Mutating a minibinder against a gammaproteobacterial diphosphokinase

The target is 2-amino-4-hydroxy-6-hydroxymethyldihydropteridine diphosphokinase from Gammaproteobacteria.

Target sequence: MAEVFLSLGSNIDRQHNIHSGLNALAERFGELRLSPVYESEAVGFKGSPFFNLVVALHTALPVGELARALHDIERGHGRVRGEKKFASRTLDIDILTYDDAVGEVDGVKLPRGEILKHAFVLRPLADLAPETRHPENGRRYRELLAETDFKGQRLWQVPFRWPDGDITE

Starting binder sequence: QRVDFEALKHADRQSFYAAARNRDEVLKQGDAEQFRRVRAATEERDDSDGDYKEDAIELLDELIEEVEQ

Here is the predicted structure of the unmutated complex.
Amino acid sequence: MAEVFLSLGSNIDRQHNIHSGLNALAERFGELRLSPVYESEAVGFKGSPFFNLVVALHTALPVGELARALHDIERGHGRVRGEKKFASRTLDIDILTYDDAVGEVDGVKLPRGEILKHAFVLRPLADLAPETRHPENGRRYRELLAETDFKGQRLWQVPFRWPDGDITE
Amino acid sequence: QRVDFEALKHADRQSFYAAARNRDEVLKQGDAEQFRRVRAATEERDDSDGDYKEDAIELLDELIEEVEQ
């Protein structure tokens, strides 16, 4: 079983789409571990902030099959093959790490470079796995967070509940 | 809602997705020269992920084409 960290984001119907994505992930992969959820402003486009979080799970799927399964979950959230790539997407799911893999595996670049570039990835990742080491540079995520200046990247934790339980059931 | 084209030169993947979802507002506030500057900056970025760079350039090419039709 591989340990996988995923980044999730949504800026449209955020509560619903994040909940639905988490439900789909749990149904497919079983137990999930979640970071706190953060709100972030999109760079260059004010007024449509994202919810962002990191999710850890375990899978026996190889990277390519995992990527396809995650793509299928994204498709269930407003993306259809053949449509304009951006206009229909309401949920983004990215593989951050797959165990300690480094390099391009099945067309997926691992570890994902955004871990070191964006507060909305590193902050929740470090919350969830502060003692885990980045596969390429060997630094603990809490150390990377403390040492990295994400100037201009505003991020704040928001209340979030999942699973909500059966409100109507 | 305000678009900041200088900031878009350094935008992450999800910020480009936000711009695409609000394409009409981007077209209303920008012109071909602004789009070309963002495109050039995006093309020159040292971004090891690579997977959104092509999509962002495709979006910017569509915007340029639309304003110049």
């Amino acid at each position: 079983m591989a340990e996988v960290f995923l980044s999730l984001g949504s800026n449209i119907d955020r509560q619903h789409n994040i909940h639905s994505g988490l439900n789909a992930l749990a149904e497919r992969f079983g137990e999930l571990r979640l970071s706190p959820v953060y709100e972030s402003e999109a760079v260059g486009f004010k007024g449509s902030p994202f919810f962002n979080l990191v999710v850890a799970l375990h899978t026996a799927l190889p990277v390519g099959e995992l990527a396809r399964a995650l793509h299928d979950i994204e498709r269930g959230h407003g993306r259809v093959r053949g449509e304009k790539k951006f206009a229909s997407r309401t949920l983004d799911i990215d593989i951050l790490t797959y165990d300690d893999a480094v390099g391009e595996v099945d067309g997926v670049k691992l570890p994902r470079g955004e871990i070191l570039k964006h507060a909305f990835v590193l902050r929740p990742l470090a919350d969830l796995a502060p003692e885990t080491r980045h596969p390429e540079n060997g630094r603990r995520y809490r150390e990377l967070l403390a040492e990295t200046d994400f100037k201009g990247q505003r991020l704040w934790q928001v209340p979030f509940r999942w699973p909500d339980g059966d409100i109507t059931e | 809602q305000r678009v900041d084209f200088e900031a878009l030169k350094h935008a992450d993947r999800q910020s480009f997705y936000a711009a695409a979802r609000n394409r009409d507002e981007v077209l209303k506030q920008g012109d071909a020269e602004q789009f070309r500057r963002v495109r050039a900056a995006t093309e020159e970025r040292d971004d090891s992920d690579g997977d959104y760079k092509e999509d962002a350039i495709e979006l910017l090419d569509e915007l340029i084409e639309e304003v110049e039709q």

Every structure described here, and every gain, loss or lack of change in stability, is a computed estimate rather than a measurement.

The first candidate puts S48Q into a loop of the starting binder, which serves as the template until a better design replaces it. The mutation is predicted to leave the stability of the complex unchanged. Binder Ser48 only grazes target Lys109, Gly113 and Lys117, and the longer glutamine merely brushes Lys117, so little is gained or lost. The template keeps serine.

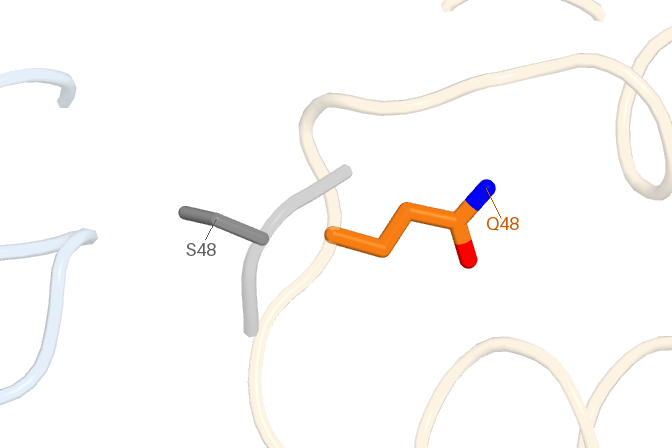
S48Q, with the old binder laid onto the new pose, the old side chain gray and the new one orange; target residues, blue in close-ups, are too distant to draw here. The close-ups each come from a single predicted structure, whose polar contacts are dashed; the description keeps to bonds found in a majority of the models.

D46A, in the same loop, is predicted to be neutral and is not kept. The aspartate lies at the edge of contact with target Lys117, while alanine has no lasting partner. Opposite charges that hardly meet seem to contribute little.

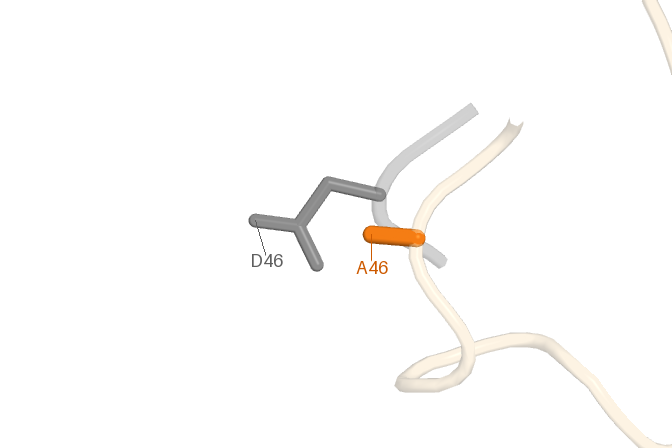
D46A, with no target residue near enough to draw.

L8S, in helix 1, is predicted to destabilize the complex. Binder Leu8 rests against target Gly44, and with serine the binder has no reliably modelled placement. Glycine leaves its backbone open to a nonpolar neighbor, and a small polar serine probably cannot cover that surface. Leucine stays.

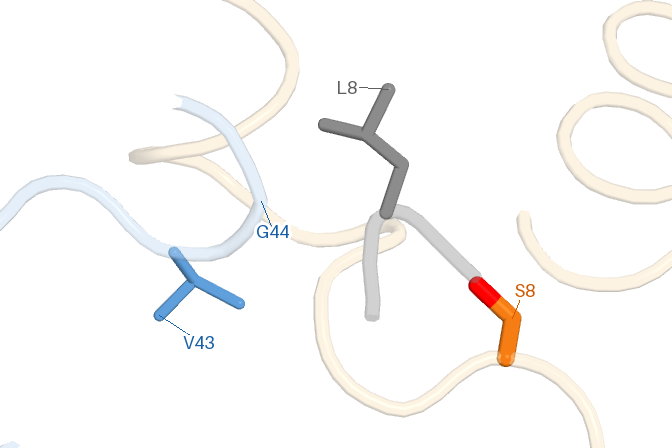
L8S laid onto the template's pose, beside target Val43 and Gly44.

Lengthening a loop side chain with D47E makes no appreciable difference to predicted stability. Binder Asp47 forms a salt bridge with target Lys117, whereas glutamate finds no steady contact. The bridge appears dispensable, as charge pairs exposed to water often are. The template is unchanged.

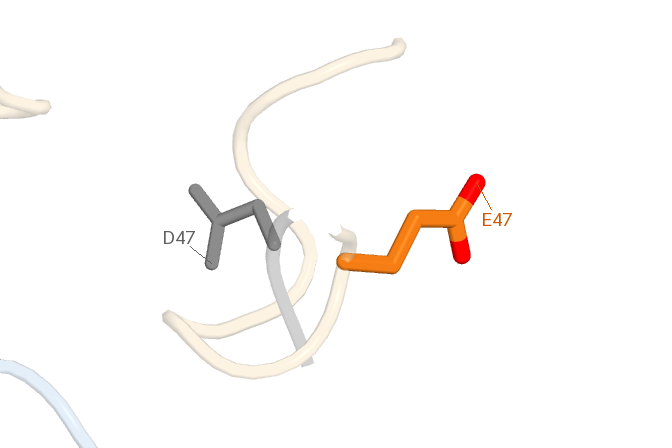
D47E, with the old binder laid onto the new pose and no target residue near enough to draw.

With E62V in helix 4, the complex is predicted to be about as stable as before. A salt bridge to target Lys84 gives way to nonpolar contact with target Phe86. Elsewhere, binder Arg13 gains a bridge to target Glu74 and binder Asp51 loses one to target Arg112. These exchanges may cancel, and Glu62 stays in the template.

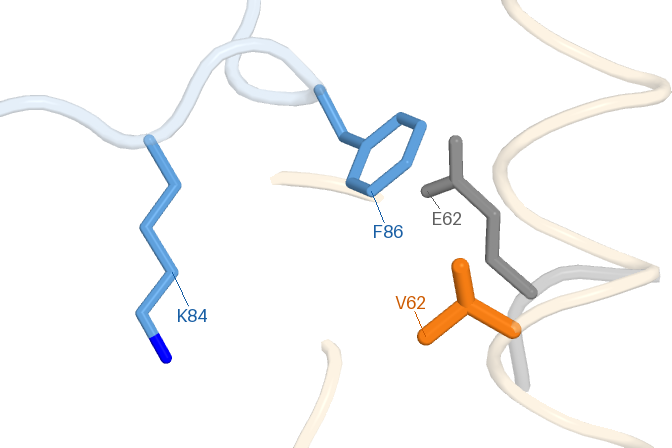
E62V with target Lys84 and Phe86.

R13E reverses a charge in helix 2, with a neutral predicted effect. Binder Arg13 pairs with target Asp94 but sits near the positive Arg89 and Arg112. Glutamate pairs with those target arginines and instead faces the negative Asp94 and Glu114. In this template, the mixed patch seems to offer either charge a similar balance of attraction and repulsion. Arginine is retained.

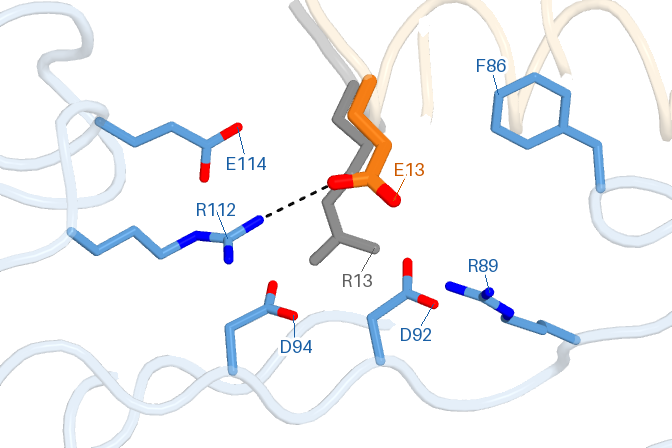
R13E among target Arg89, Asp92, Asp94, Arg112 and Glu114.

Q1V, at the binder's N-terminus, is predicted to stabilize the complex greatly. Both side chains lie against target Phe45, but nonpolar valine is plausibly the better partner for an aromatic ring. Binder Leu8 and Ala18 now also reach that ring, and binder Arg13 gains a salt bridge to target Glu114, while some packing on target Ala42, Val43 and Phe120 is lost. The benefit may come from this wider regrouping around Phe45. This candidate becomes the template.

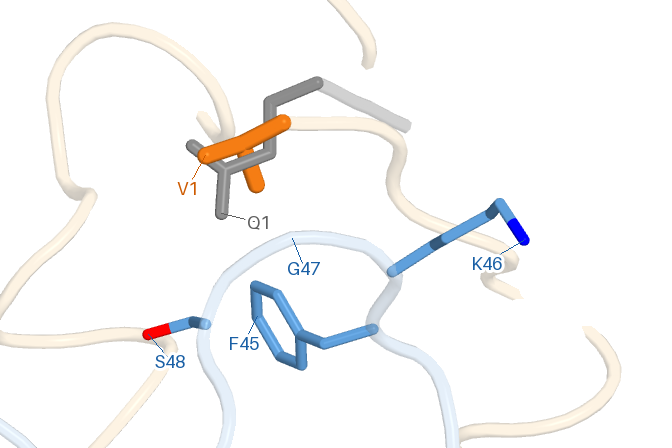
Q1V with target Phe45, Lys46, Gly47 and Ser48.

R23S, in helix 2, is predicted to destabilize the complex strongly and is dropped. Neither residue holds a steady contact with the target, so direct contacts do not explain the result. The effect may be indirect: binder Ala18 leaves target Phe45, binder Tyr17 leaves target Asp92, and binder Arg13 loses its bridge to target Glu114.

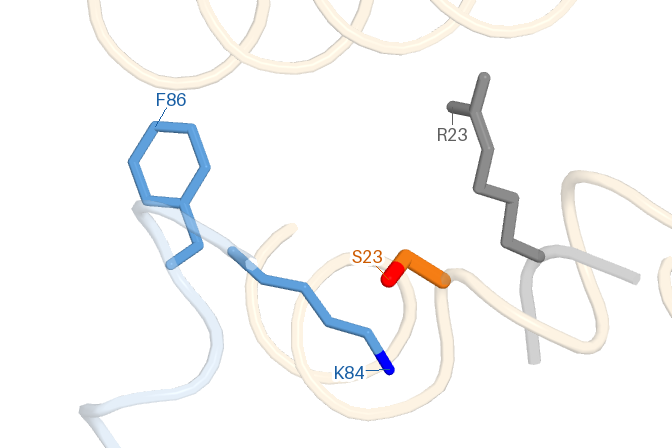
R23S with target Lys84 and Phe86.

The next candidate carries R21K, also in helix 2, and the prediction is that it stabilizes the complex. In the template, Arg21 leans on target Ile12. Lysine preserves that contact and the positive charge while adding a hydrogen bond to the backbone of target Asn11, suggesting that its compact amine fits this loop better. Binder Asp55 and Glu58 also gain packing on target Lys85 and Lys84, respectively. R21K joins Q1V in the template.

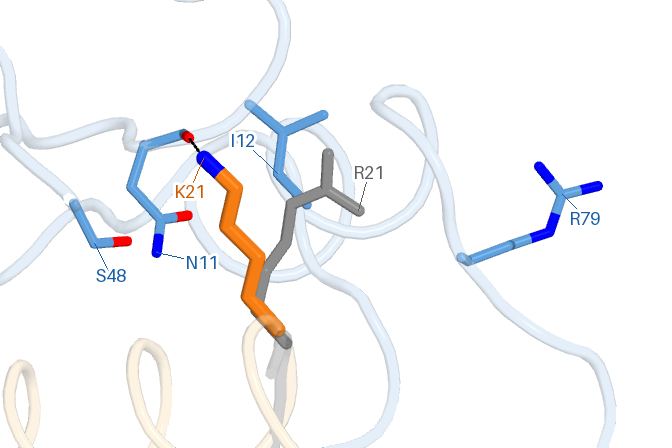
R21K with target Asn11, Ile12, Ser48 and Arg79.

A18F, in the middle of helix 2, is expected to destabilize the complex severely. Alanine touches target Phe45, and phenylalanine reaches target Ser48 and Phe50 as well. However, binder Lys21 loses its hydrogen bond to the target Asn11 backbone, and binder Asn22 loses its bond to target Ser48. The ring probably wedges these partners apart, showing how extra contact can accompany a poorer fit. Alanine stays.

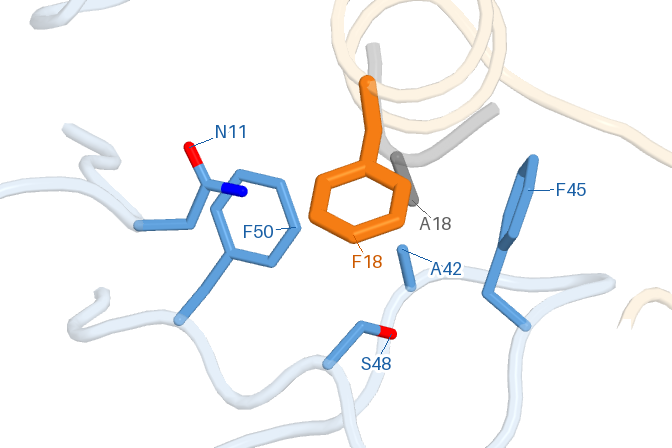
A18F with target Asn11, Ala42, Phe45, Ser48 and Phe50.

One position along, A19M is predicted to stabilize the complex. Alanine and methionine both contact target Phe45, and no other contacts change. The long, flexible methionine may cover the ring more fully without displacing its neighbors. The template now carries Q1V, A19M and R21K.

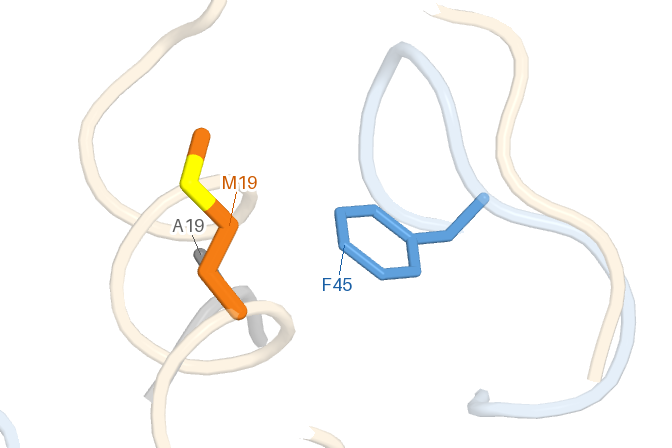
A19M with target Phe45.

Predicted stability holds level with the loop mutation Y52E. Binder Tyr52 lies against target Lys85 and Phe86, while glutamate gives up both and sits near the like charge of target Glu114. Binder Gln14 gains contact with target Ala42, but the contacts do not clearly explain why the swap is tolerated. It is not carried forward.

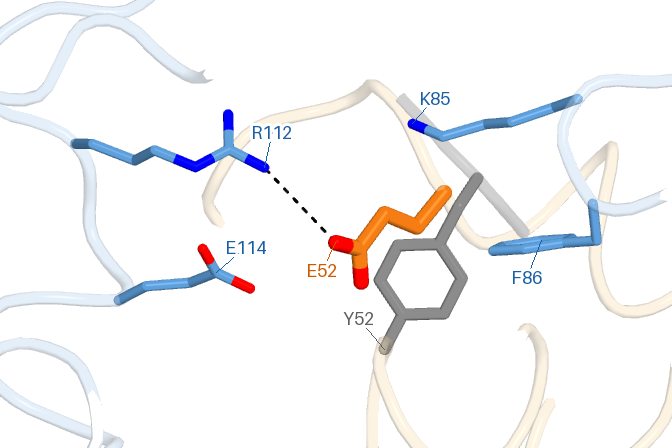
Y52E with target Lys85, Phe86, Arg112 and Glu114.

R13E, now made on the current template, is predicted to destabilize the complex. Here binder Arg13 bridges to target Asp92, Asp94 and Glu114. Glutamate abandons this acidic cluster to pair with target Lys85 and touch Phe86, while remaining near the negative Glu114. The same mutation is neutral in the starting design, probably because arginine has less of a network to lose there. A mutation's effect depends on its background, and this template keeps arginine.

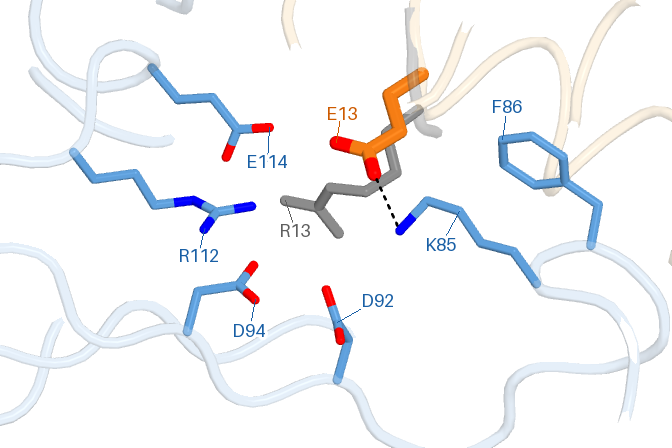
R13E among target Lys85, Phe86, Asp92, Asp94, Arg112 and Glu114.

Removing a loop side chain with D49G is predicted to destabilize the complex. Binder Asp49 nestles against target Arg112 and Gly113 and hydrogen bonds to the backbone of Gly113 and Glu114. Glycine keeps none of this, and binder Ser48 loses its backbone hydrogen bond to target Lys109. A carboxylate is a good acceptor for backbone amides, which apparently outweighs the nearby charge of Glu114. Aspartate is retained.

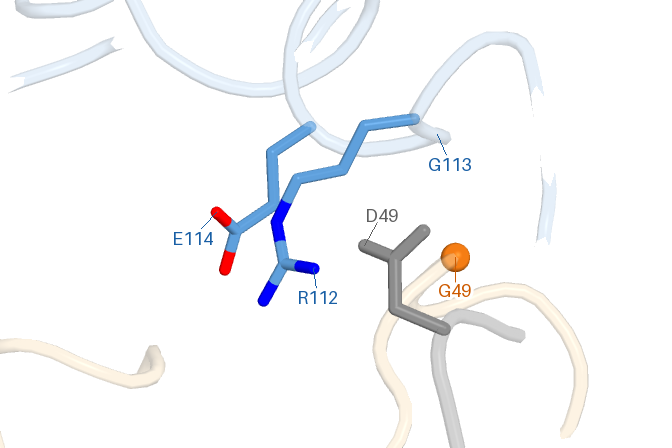
D49G with target Arg112, Gly113 and Glu114.

A large destabilization is predicted for L8Y in helix 1, which is set aside. Tyrosine contacts target Gly44 and Phe45 just as leucine does, but binder Met19 and Val26 come off Phe45 while binder Asn22 moves onto it. Together with L8S, this suggests a site suited to a medium nonpolar side chain, with serine offering too little and tyrosine crowding its neighbors.

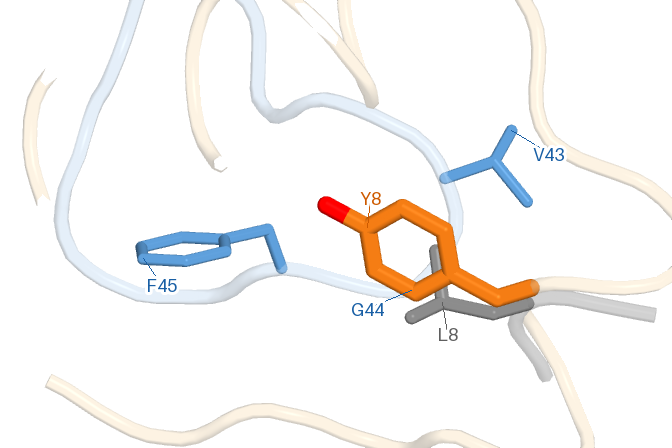
L8Y with target Val43, Gly44 and Phe45.

A18L, in helix 2, is predicted to destabilize the complex sharply. Leucine extends beyond target Phe45 to Ala42, Ser48 and Phe50. Binder Lys21 still bonds to target Asn11 but no longer to its backbone, binder Asn22 loses its bond to target Ser48, and binder Arg13 loses its bridge to target Asp92. Since phenylalanine fares similarly, bulk is the likely problem, and alanine remains.

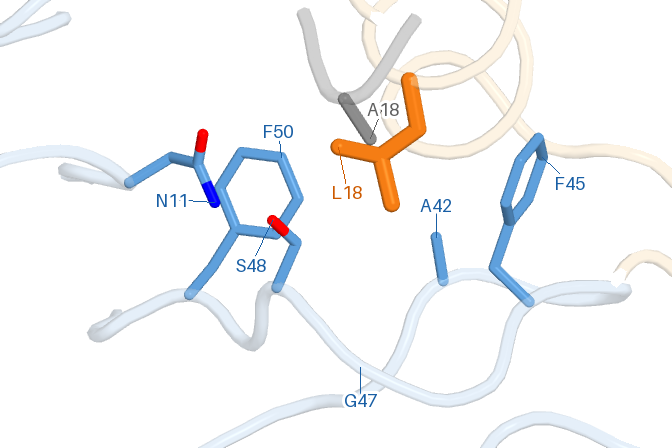
A18L with target Asn11, Ala42, Phe45, Gly47, Ser48 and Phe50.

Placing S15L in helix 2 greatly destabilizes the modelled complex. Binder Ser15 hydrogen bonds to the backbone of target Val43, which a leucine side chain cannot do. Leucine instead meets target Phe45, and binder Leu8 loses its contact with that ring. Both the missing bond and competition for space may contribute, and the template keeps serine.

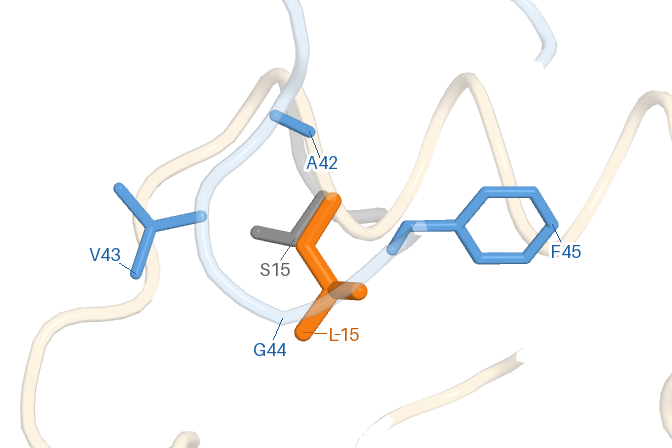
S15L with target Ala42, Val43, Gly44 and Phe45.

K21V, further along the helix, is predicted to destabilize the complex. Valine preserves contact with target Ile12 but lacks lysine's packing and backbone hydrogen bond at target Asn11. As the comparison with arginine also suggests, lysine's advantage seems to lie in placing a donor at that backbone. Lysine stays.

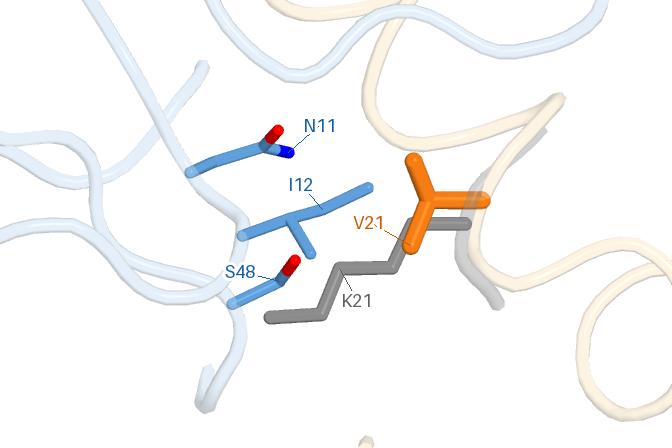
K21V with target Asn11, Ile12 and Ser48.

A11F, in the loop before helix 2, is predicted to destabilize the complex by a wide margin and is not kept. Both residues only skim target Val43, so local contacts offer no explanation. Among the shifts elsewhere, binder Tyr17 leaves target Phe86 and binder Ser48 loses a hydrogen bond to target Lys117, hinting that the large ring alters how the binder sits.

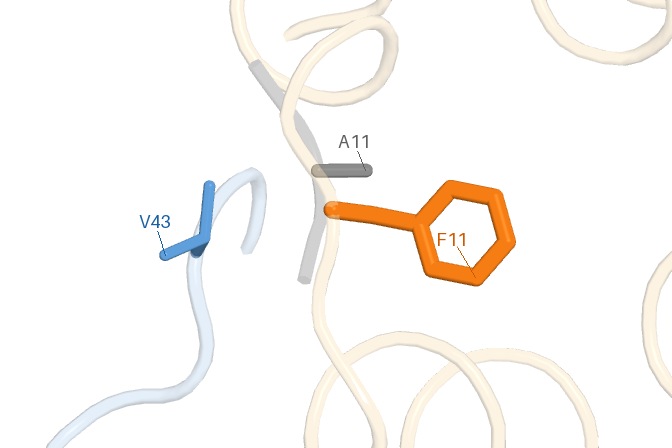
A11F with target Val43.

The best design combines Q1V, A19M and R21K, and is predicted to form a far more stable complex than the starting binder, with a confidently modelled interface.

Final binder sequence: VRVDFEALKHADRQSFYAMAKNRDEVLKQGDAEQFRRVRAATEERDDSDGDYKEDAIELLDELIEEVEQ

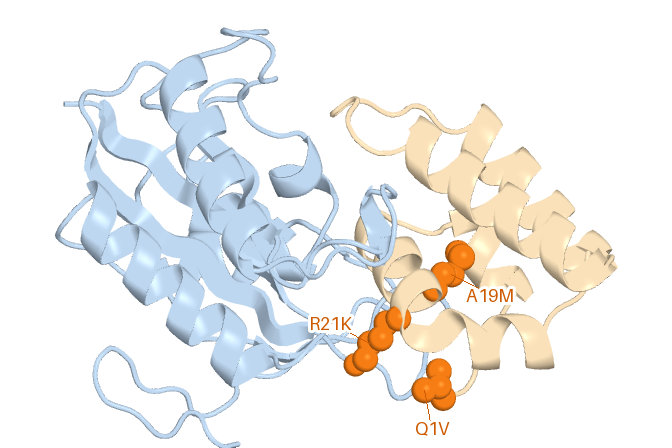
The whole final complex, with the target pale blue, the binder pale orange and the side chains changed by Q1V, A19M and R21K as orange spheres.

The predictions favor a closely fitted nonpolar surround for target Phe45, supplied by binder Val1, Val3, Leu8, Ala18, Met19 and Val26. Size appears to matter at each site: valine suits position 1, leucine position 8 and methionine position 19, while position 18 does best small. A second aromatic residue, target Phe86, is met by binder Phe16, Tyr17 and Ala20, although no mutation tests those positions.

They also favor polar side chains that reach the target's backbone: a small hydroxyl at binder position 15 for Val43, lysine at 21 for Asn11, and aspartate at 49 for Gly113 and Glu114. Arginine is preferred at binder position 13 once it engages target Asp92, Asp94 and Glu114 together. Binder positions 46, 47, 48, 52 and 62 each tolerate the one mutation tried. The changes to avoid, according to the predictions, are bulk at binder positions 11, 15 and 18, a small polar or large aromatic residue at 8, removal of the side chains that bond to the target's backbone, and serine in place of binder Arg23, which seems to matter even without a steady contact of its own.